A phenylalanine on one of the target's strands offers its ring to the binder, amid two tyrosines, a methionine and a rim of charged residues. The target is a DUF4936 family protein from Undibacterium, and the binder is a helical miniprotein of 94 residues.

Target: MDCYVYFKTPEEKSAAVIAEVALLQQRLHALCPELQQAGMALQRRPELKQGLITWMEIYHQVPDNFEALLRSALQHVDFPELQYAERHAEYFVDVVVCA

Starting binder: SREEARRLARRILRSLIEKVRREFPDYNTEELERLVDSLNDEDLDAVAKLLAELFRNPENLEKFESGDPDFLWFFHVAMKQKVRKILEARRARQ

This is the structural model for those sequences.
């Protein structure tokens, strides 16, 4: 199961967002070593919309408790921009093709 | 029916490509187009299940139909990854 989190921030906050996501992903791996760092990414749209950047965090092969894990990791003083943003999380299961 | 679900799944993927082209004219959609063209009926059954999961949340259907730019970008990125996995899994079985 994969998790995709997208949210928007002002362009001027880009450096803070990048730093906060890097720290968040290090902490997620520390809390759940099965969640591989190679299975984590941060992407953004190349275009701005009304001065806002859309970001997407991508997490592959997340555990069943990942929503709680992510929420717990974010309740920290180090994540002001990620806490302020309106975060949208979508979960995609992996479907094996069968009859 | 399964055939109806397959046709709907392919229609939704084609609609996604068209909405992405309209909203982001500089995006290269050629990879997703080729991936969609490579799907057989069995692959489309898997895609239909993914789409049913995604659109169980009615906000997602509303965002897709209205062409919300952030949702379209998410959906384009996510569907490319999932379709690649479906095709890779089929090739591994052959």
């Amino acid at each position: 199961m994969d998790c995709y989190v997208y949210f928007k921030t002002p362009e001027e906050k880009s450096a803070a967002v990048i730093a906060e996501v890097a720290l968040l992903q290090q902490r997620l791996h520390a809390l759940c070593p099965e969640l591989q760092q190679a299975g984590m990414a941060l992407q953004r749209r190349p275009e701005l919309k009304q001065g806002l950047i859309t970001w997407m965090e991508i997490y592959h092969q997340v555990p069943d408790n990942f929503e709680a894990l992510l929420r717990s990791a974010l309740q920290h003083v180090d994540f002001p921009e990620l806490q302020y943003a309106e975060r949208h999380a979508e979960y995609f299961v992996d479907v094996v093709v069968c009859a | 029916s399964r055939e109806e679900a397959r046709r709907l799944a392919r229609r939704i993927l084609r609609s996604l490509i068209e909405k992405v082209r309209r909203e982001f004219p500089d995006y290269n959609t050629e990879e997703l187009e080729r991936l969609v063209d490579s799907l057989n009926d069995e692959d489309l059954d898997a895609v239909a299940k993914l789409l049913a999961e995604l659109f169980r949340n009615p906000e997602n259907l509303e965002k897709f139909e209205s062409g919300d730019p952030d949702f379209l970008w998410f959906f384009h990125v996510a569907m490319k990854q999932k379709v690649r996995k479906i095709l890779e899994a089929r090739r591994a079985r052959q």

Every complex here is modelled, and every outcome is predicted rather than measured. Each design mutates the best binder so far, the incumbent, and is compared with it.

## Design 1: K63E+A78F

Binder K63 grazes target Y6 and H88, while A78 rests against target Y4 and F92. How would K63E+A78F change the interaction?

Prediction: It would weaken it. No reliable pose emerges. A ring may be too bulky at 78, though the charge reversal could also contribute.

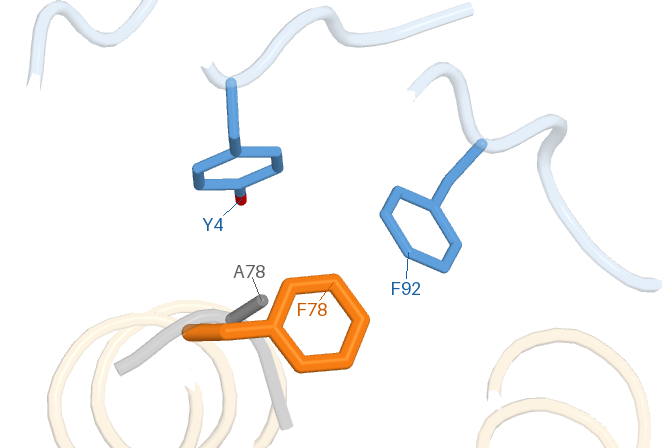
A78F beside target Y4 and F92, with the old side chain gray, the new one orange and target residues blue. Throughout, dashed lines are the polar contacts of just the one model drawn; the discussion ignores those that don't recur across predictions.

## Design 2: K49F+W73L

Binder K49 touches target V95, and W73 spans target Q43 to R45 and T54 to M56. Should K49F+W73L bind worse than the incumbent?

Prediction: Yes, worse. The binder's placement becomes uncertain. Leucine probably cannot cover tryptophan's broad footprint, but K49F may share the blame.

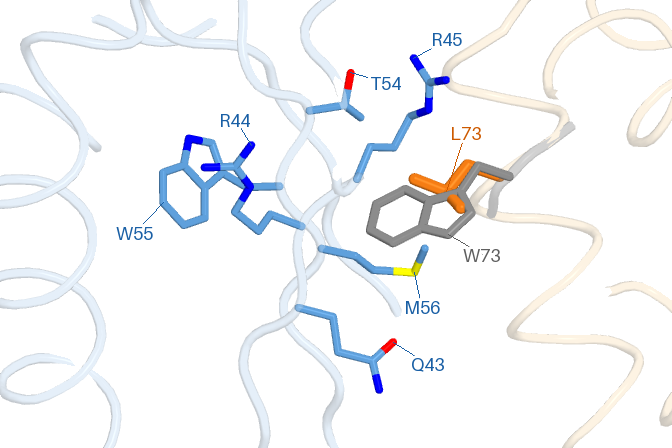
W73L among target Q43, R45, W55 and M56.

## Design 3: L54M

Binder L54, on helix 3, leans on target F92. Does L54M lose affinity?

Prediction: No, affinity is preserved. Methionine still meets F92 and seems an adequate nonpolar substitute, although some contacts elsewhere lapse. The incumbent stays.

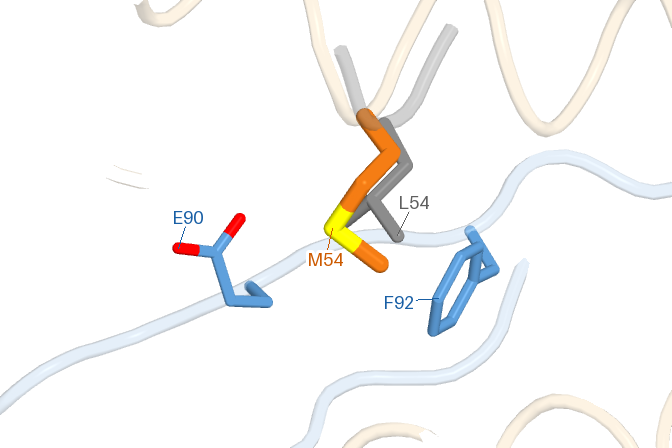
L54M beside target E90 and F92.

## Design 4: F71M+A78L

On helix 5, binder F71 brushes target Y6, and A78 faces target Y4 and F92. Does F71M+A78L favour or disfavour binding?

Prediction: It disfavours binding. There is no dependable pose to inspect, but crowding at 78 is again plausible.

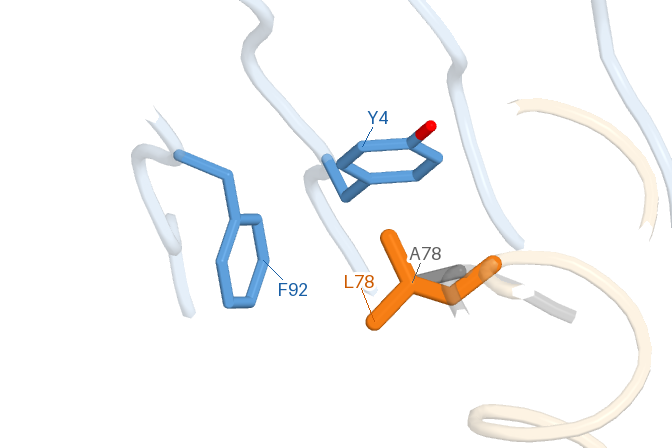
A78L beside target Y4 and F92.

## Design 5: L50I

Binder L50, on helix 3, lies against target V93 and V95. Is L50I a stronger binder?

Prediction: Yes, far stronger, and it becomes the incumbent. I50 touches target F92 and V95, and binder K63 gains a hydrogen bond to target H88, while binder L54 loses its contact. Branching nearer the backbone may fit this nonpolar patch better.

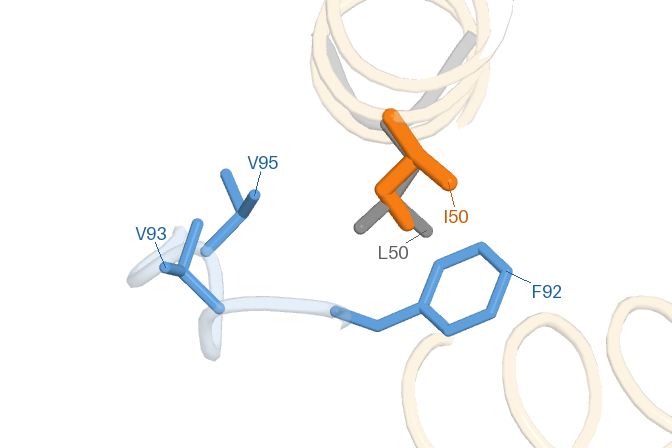
L50I beside target F92, V93 and V95.

## Design 6: K63L+R93F

Binder K63 now hydrogen-bonds to target Y6 and H88, and R93 touches target V97. What is the binding verdict on K63L+R93F?

Prediction: Indifferent, with no real change. L63 only skims Y6, and F93 finds no steady partner, so the original contacts appear dispensable. Neither mutation is kept.

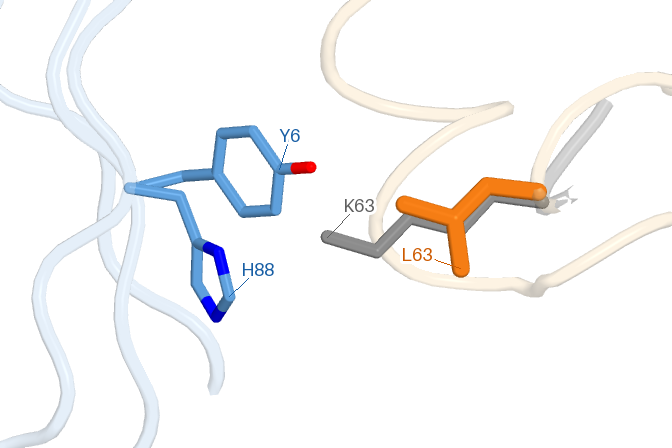
K63L beside target Y6 and H88.

## Design 7: A78L+K85R

Binder A78 sits against target Y4 and F92, and K85 forms a salt bridge with target D2. How would A78L+K85R change the interaction?

Prediction: It would weaken it greatly, leaving no convincing pose. Arginine retains the charge, so suspicion falls on bulk at 78, although that change is not isolated.

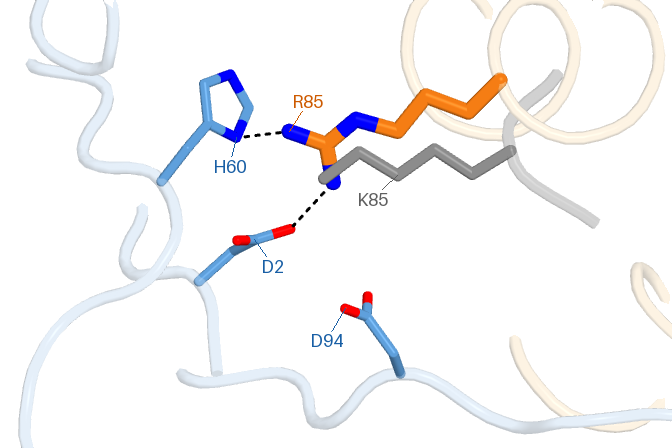
K85R near target D2, H60 and D94.

## Design 8: V77I

Binder V77, on helix 5, contacts target M56. Should V77I bind worse than the incumbent?

Prediction: No, about the same. Isoleucine keeps that contact, and its extra carbon apparently adds little. Valine stays.

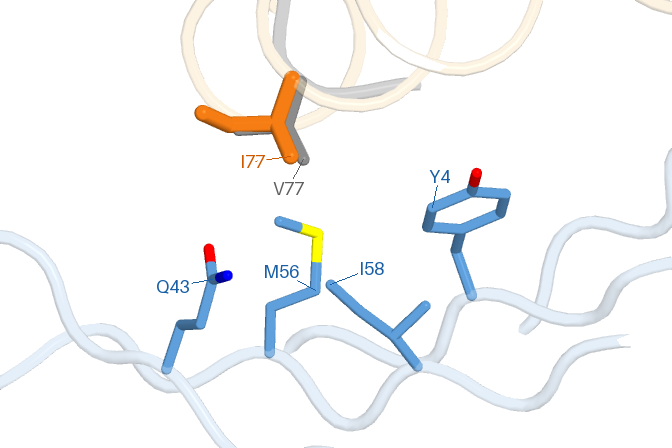
V77I among target Y4, Q43, M56 and I58.

## Design 9: F24D+A46D

Binder F24, in a loop, lies against target R45, and A46 touches target V95. Does F24D+A46D lose affinity?

Prediction: Yes, affinity is lost. D24 sits near the similarly negative target E47, and D46 hardly reaches V95. Repulsion and a charge beside a nonpolar surface may both hurt.

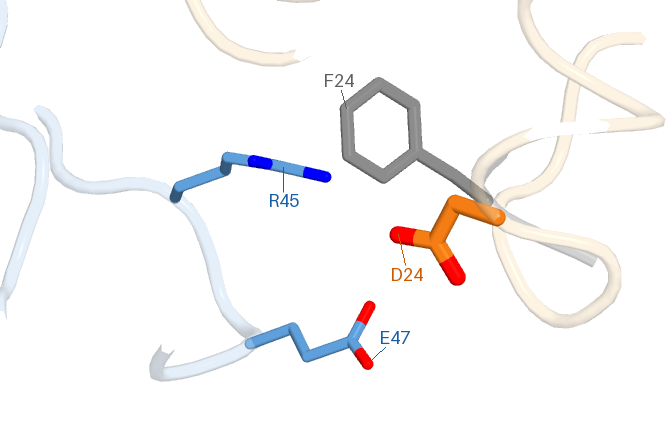
F24D beside target R45 and E47.

## Design 10: A46L+F74M

Binder A46 meets target V95, while F74 nestles among target Y4, Y6, M56, E90 and F92. Does A46L+F74M favour or disfavour binding?

Prediction: It strongly favours binding, and both mutations carry forward. Each new side chain keeps the old partners. Binder L54 and F75 gain contact with target F92, and binder E53 with target V93, while binder I50 leaves target F92 and binder Q81 leaves target Y4. Flexible methionine may let the helices settle better, but the credit cannot be divided here.

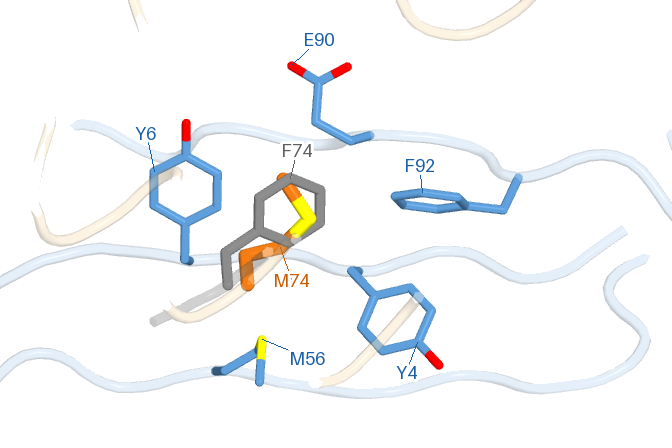
F74M among target Y4, Y6, M56, E90 and F92.

## Design 11: D70H

Binder D70 forms salt bridges with target K8 and R45 and a hydrogen bond with target T54. Is D70H a stronger binder?

Prediction: No, it is far weaker. No trustworthy pose remains, probably because the larger, mostly neutral histidine cannot replace a carboxylate between positive charges.

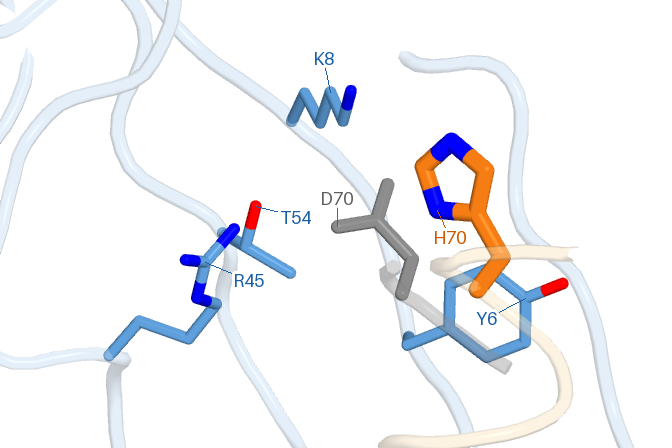
D70H among target Y6, K8, R45 and T54.

## Design 12: L46A+Q81H

Binder L46 touches target V95, and Q81 now rests on target H60. What is the binding verdict on L46A+Q81H?

Prediction: Favourable, with stronger binding, so this becomes the incumbent. The restored alanine still reaches V95. H81 adds a hydrogen bond to H60, and binder K82 bonds to the backbone of target F92, though binder D70 loses its bridge to target R45. The new bonds may explain the gain, and leucine at 46 looks unnecessary.

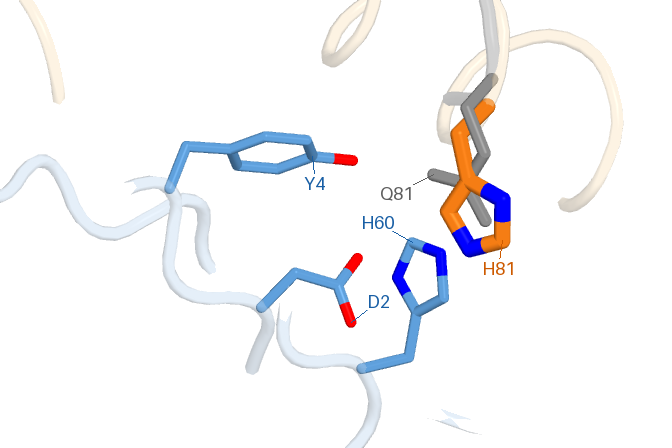
Q81H beside target D2, Y4 and H60.

## Design 13: P69A

Binder P69, early in helix 5, touches K49 in a target loop. How would P69A change the interaction?

Prediction: It likely wouldn't change it. Alanine scarcely reaches that lysine, suggesting the contact matters little. Proline stays.

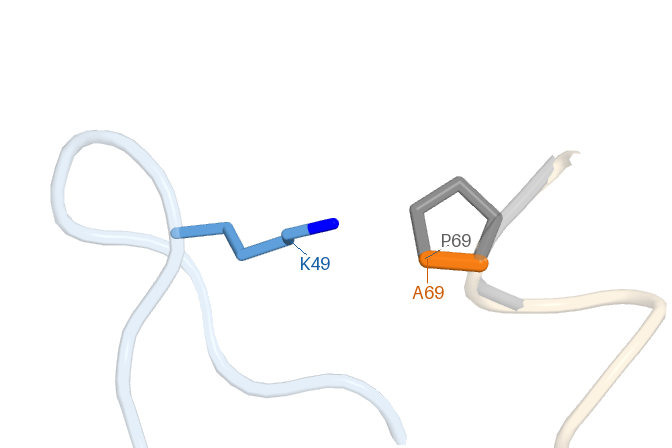
P69A beside target K49.

## Design 14: N60Y+H81Y

Binder N60 hydrogen-bonds to target E90, as H81 does to target H60. Should N60Y+H81Y bind worse than the incumbent?

Prediction: Yes, much worse. Y60 keeps the bond to E90, but Y81 lies against target D2 and H60 without one. Binder K63 and D70 also lose hydrogen bonds, so the larger rings may unsettle the wider interface.

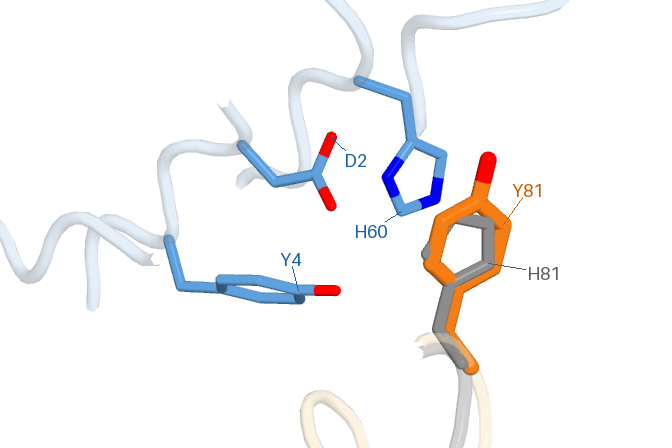
H81Y beside target D2, Y4 and H60.

## Design 15: I50K+M74L

Binder I50 touches target V95, and M74 fills the patch around target Y4, Y6 and F92. Does I50K+M74L lose affinity?

Prediction: Yes, a great deal. The complex cannot be modelled with confidence. Lysine brings charge to a nonpolar surface, and branched leucine may fit less well than methionine; either could be responsible.

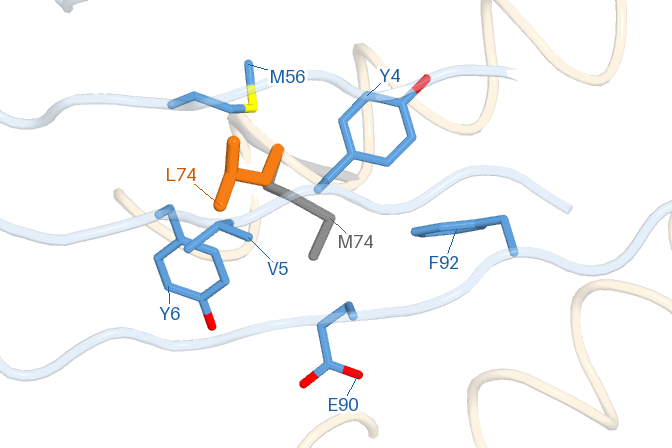
M74L, laid onto the earlier design's pose, among target Y4, Y6, M56 and F92.

## Design 16: I50Y+H81Q

Binder I50 rests on target V95, and H81 bonds to target H60. Does I50Y+H81Q favour or disfavour binding?

Prediction: It strongly disfavours binding. Y50 shifts to target V93 and D94, hydrogen-bonding to the latter, and Q81 bonds to target Y4 instead. Binder A46, F75 and M79 lose their nonpolar contacts, a cost that the new polar ones apparently cannot repay.

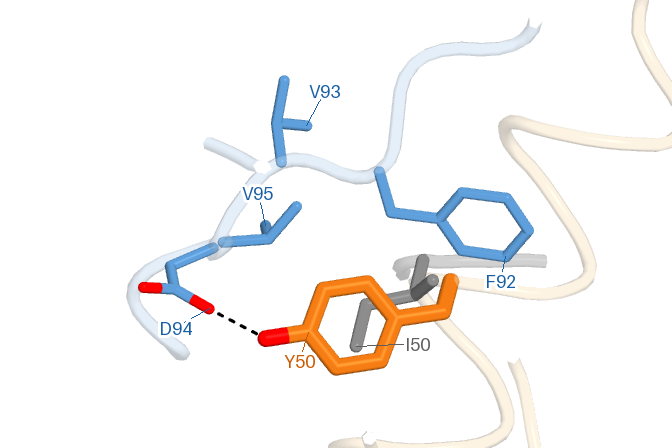
I50Y beside target F92, V93, D94 and V95.

## Design 17: N60Y+W73Y

Binder N60 bonds to target E90, and W73 covers target Q43 to R45 and T54 to M56. Is N60Y+W73Y a stronger binder?

Prediction: No, it is much weaker. Y73 hydrogen-bonds to Q43 but rests only on R45 and M56. Lost coverage is a plausible cause. Y60 keeps its bond, yet both designs carrying it lose the same hydrogen bonds from binder K63 and D70, so it may contribute too.

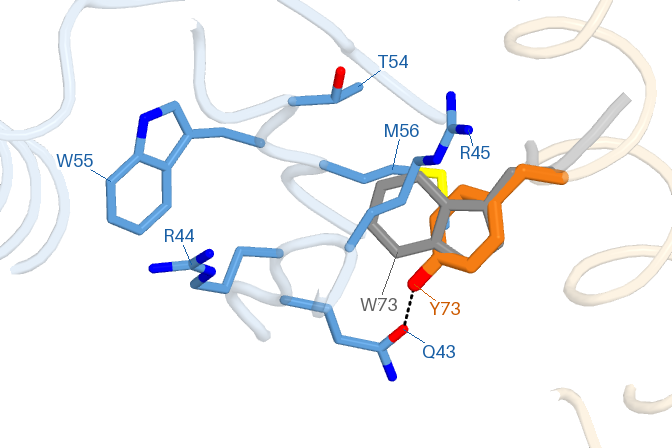
W73Y among target Q43, R45, W55 and M56.

## What the target wants

The best design overall is design 12, which carries L50I+F74M+Q81H and is predicted to bind far better than the start.

Final binder: SREEARRLARRILRSLIEKVRREFPDYNTEELERLVDSLNDEDLDAVAKILAELFRNPENLEKFESGDPDFLWMFHVAMKHKVRKILEARRARQ

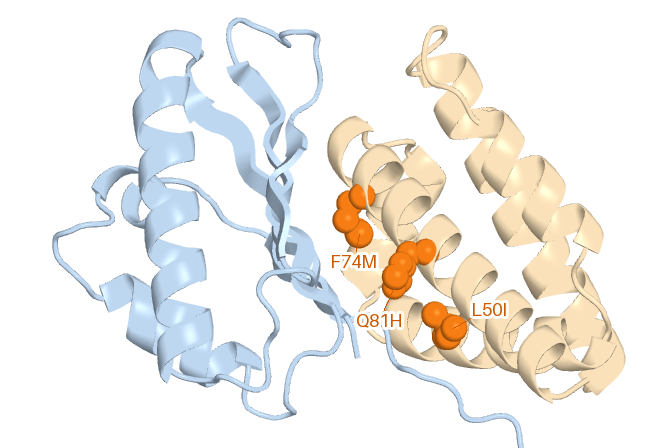
The final complex, with the target pale blue, the binder pale orange and side chains that differ from the start as orange spheres.

The predictions favour a binder that lays helix 5 across the target's strands. Its core has a broad tryptophan at 73, a flexible methionine at 74 and a small alanine at 78, against target Y4 and F92. From helix 3, isoleucine at 50 meets target V95 and gives the only gain traced to a single mutation.

Around that core, the models favour aspartate at 70, facing target K8 and T54, and histidine at 81, facing target H60. They retain binder N60 beside target E90, and binder K82 between target D2 and D94. Binder positions 54, 69 and 77 tolerate modest changes.

The clearest thing to avoid is trading the acid at 70 for histidine. Paired mutations also argue, less directly, against bulk at 78, a smaller side chain at 73, lysine or tyrosine at 50, tyrosines at 60 and 81, and acids at 24 and 46.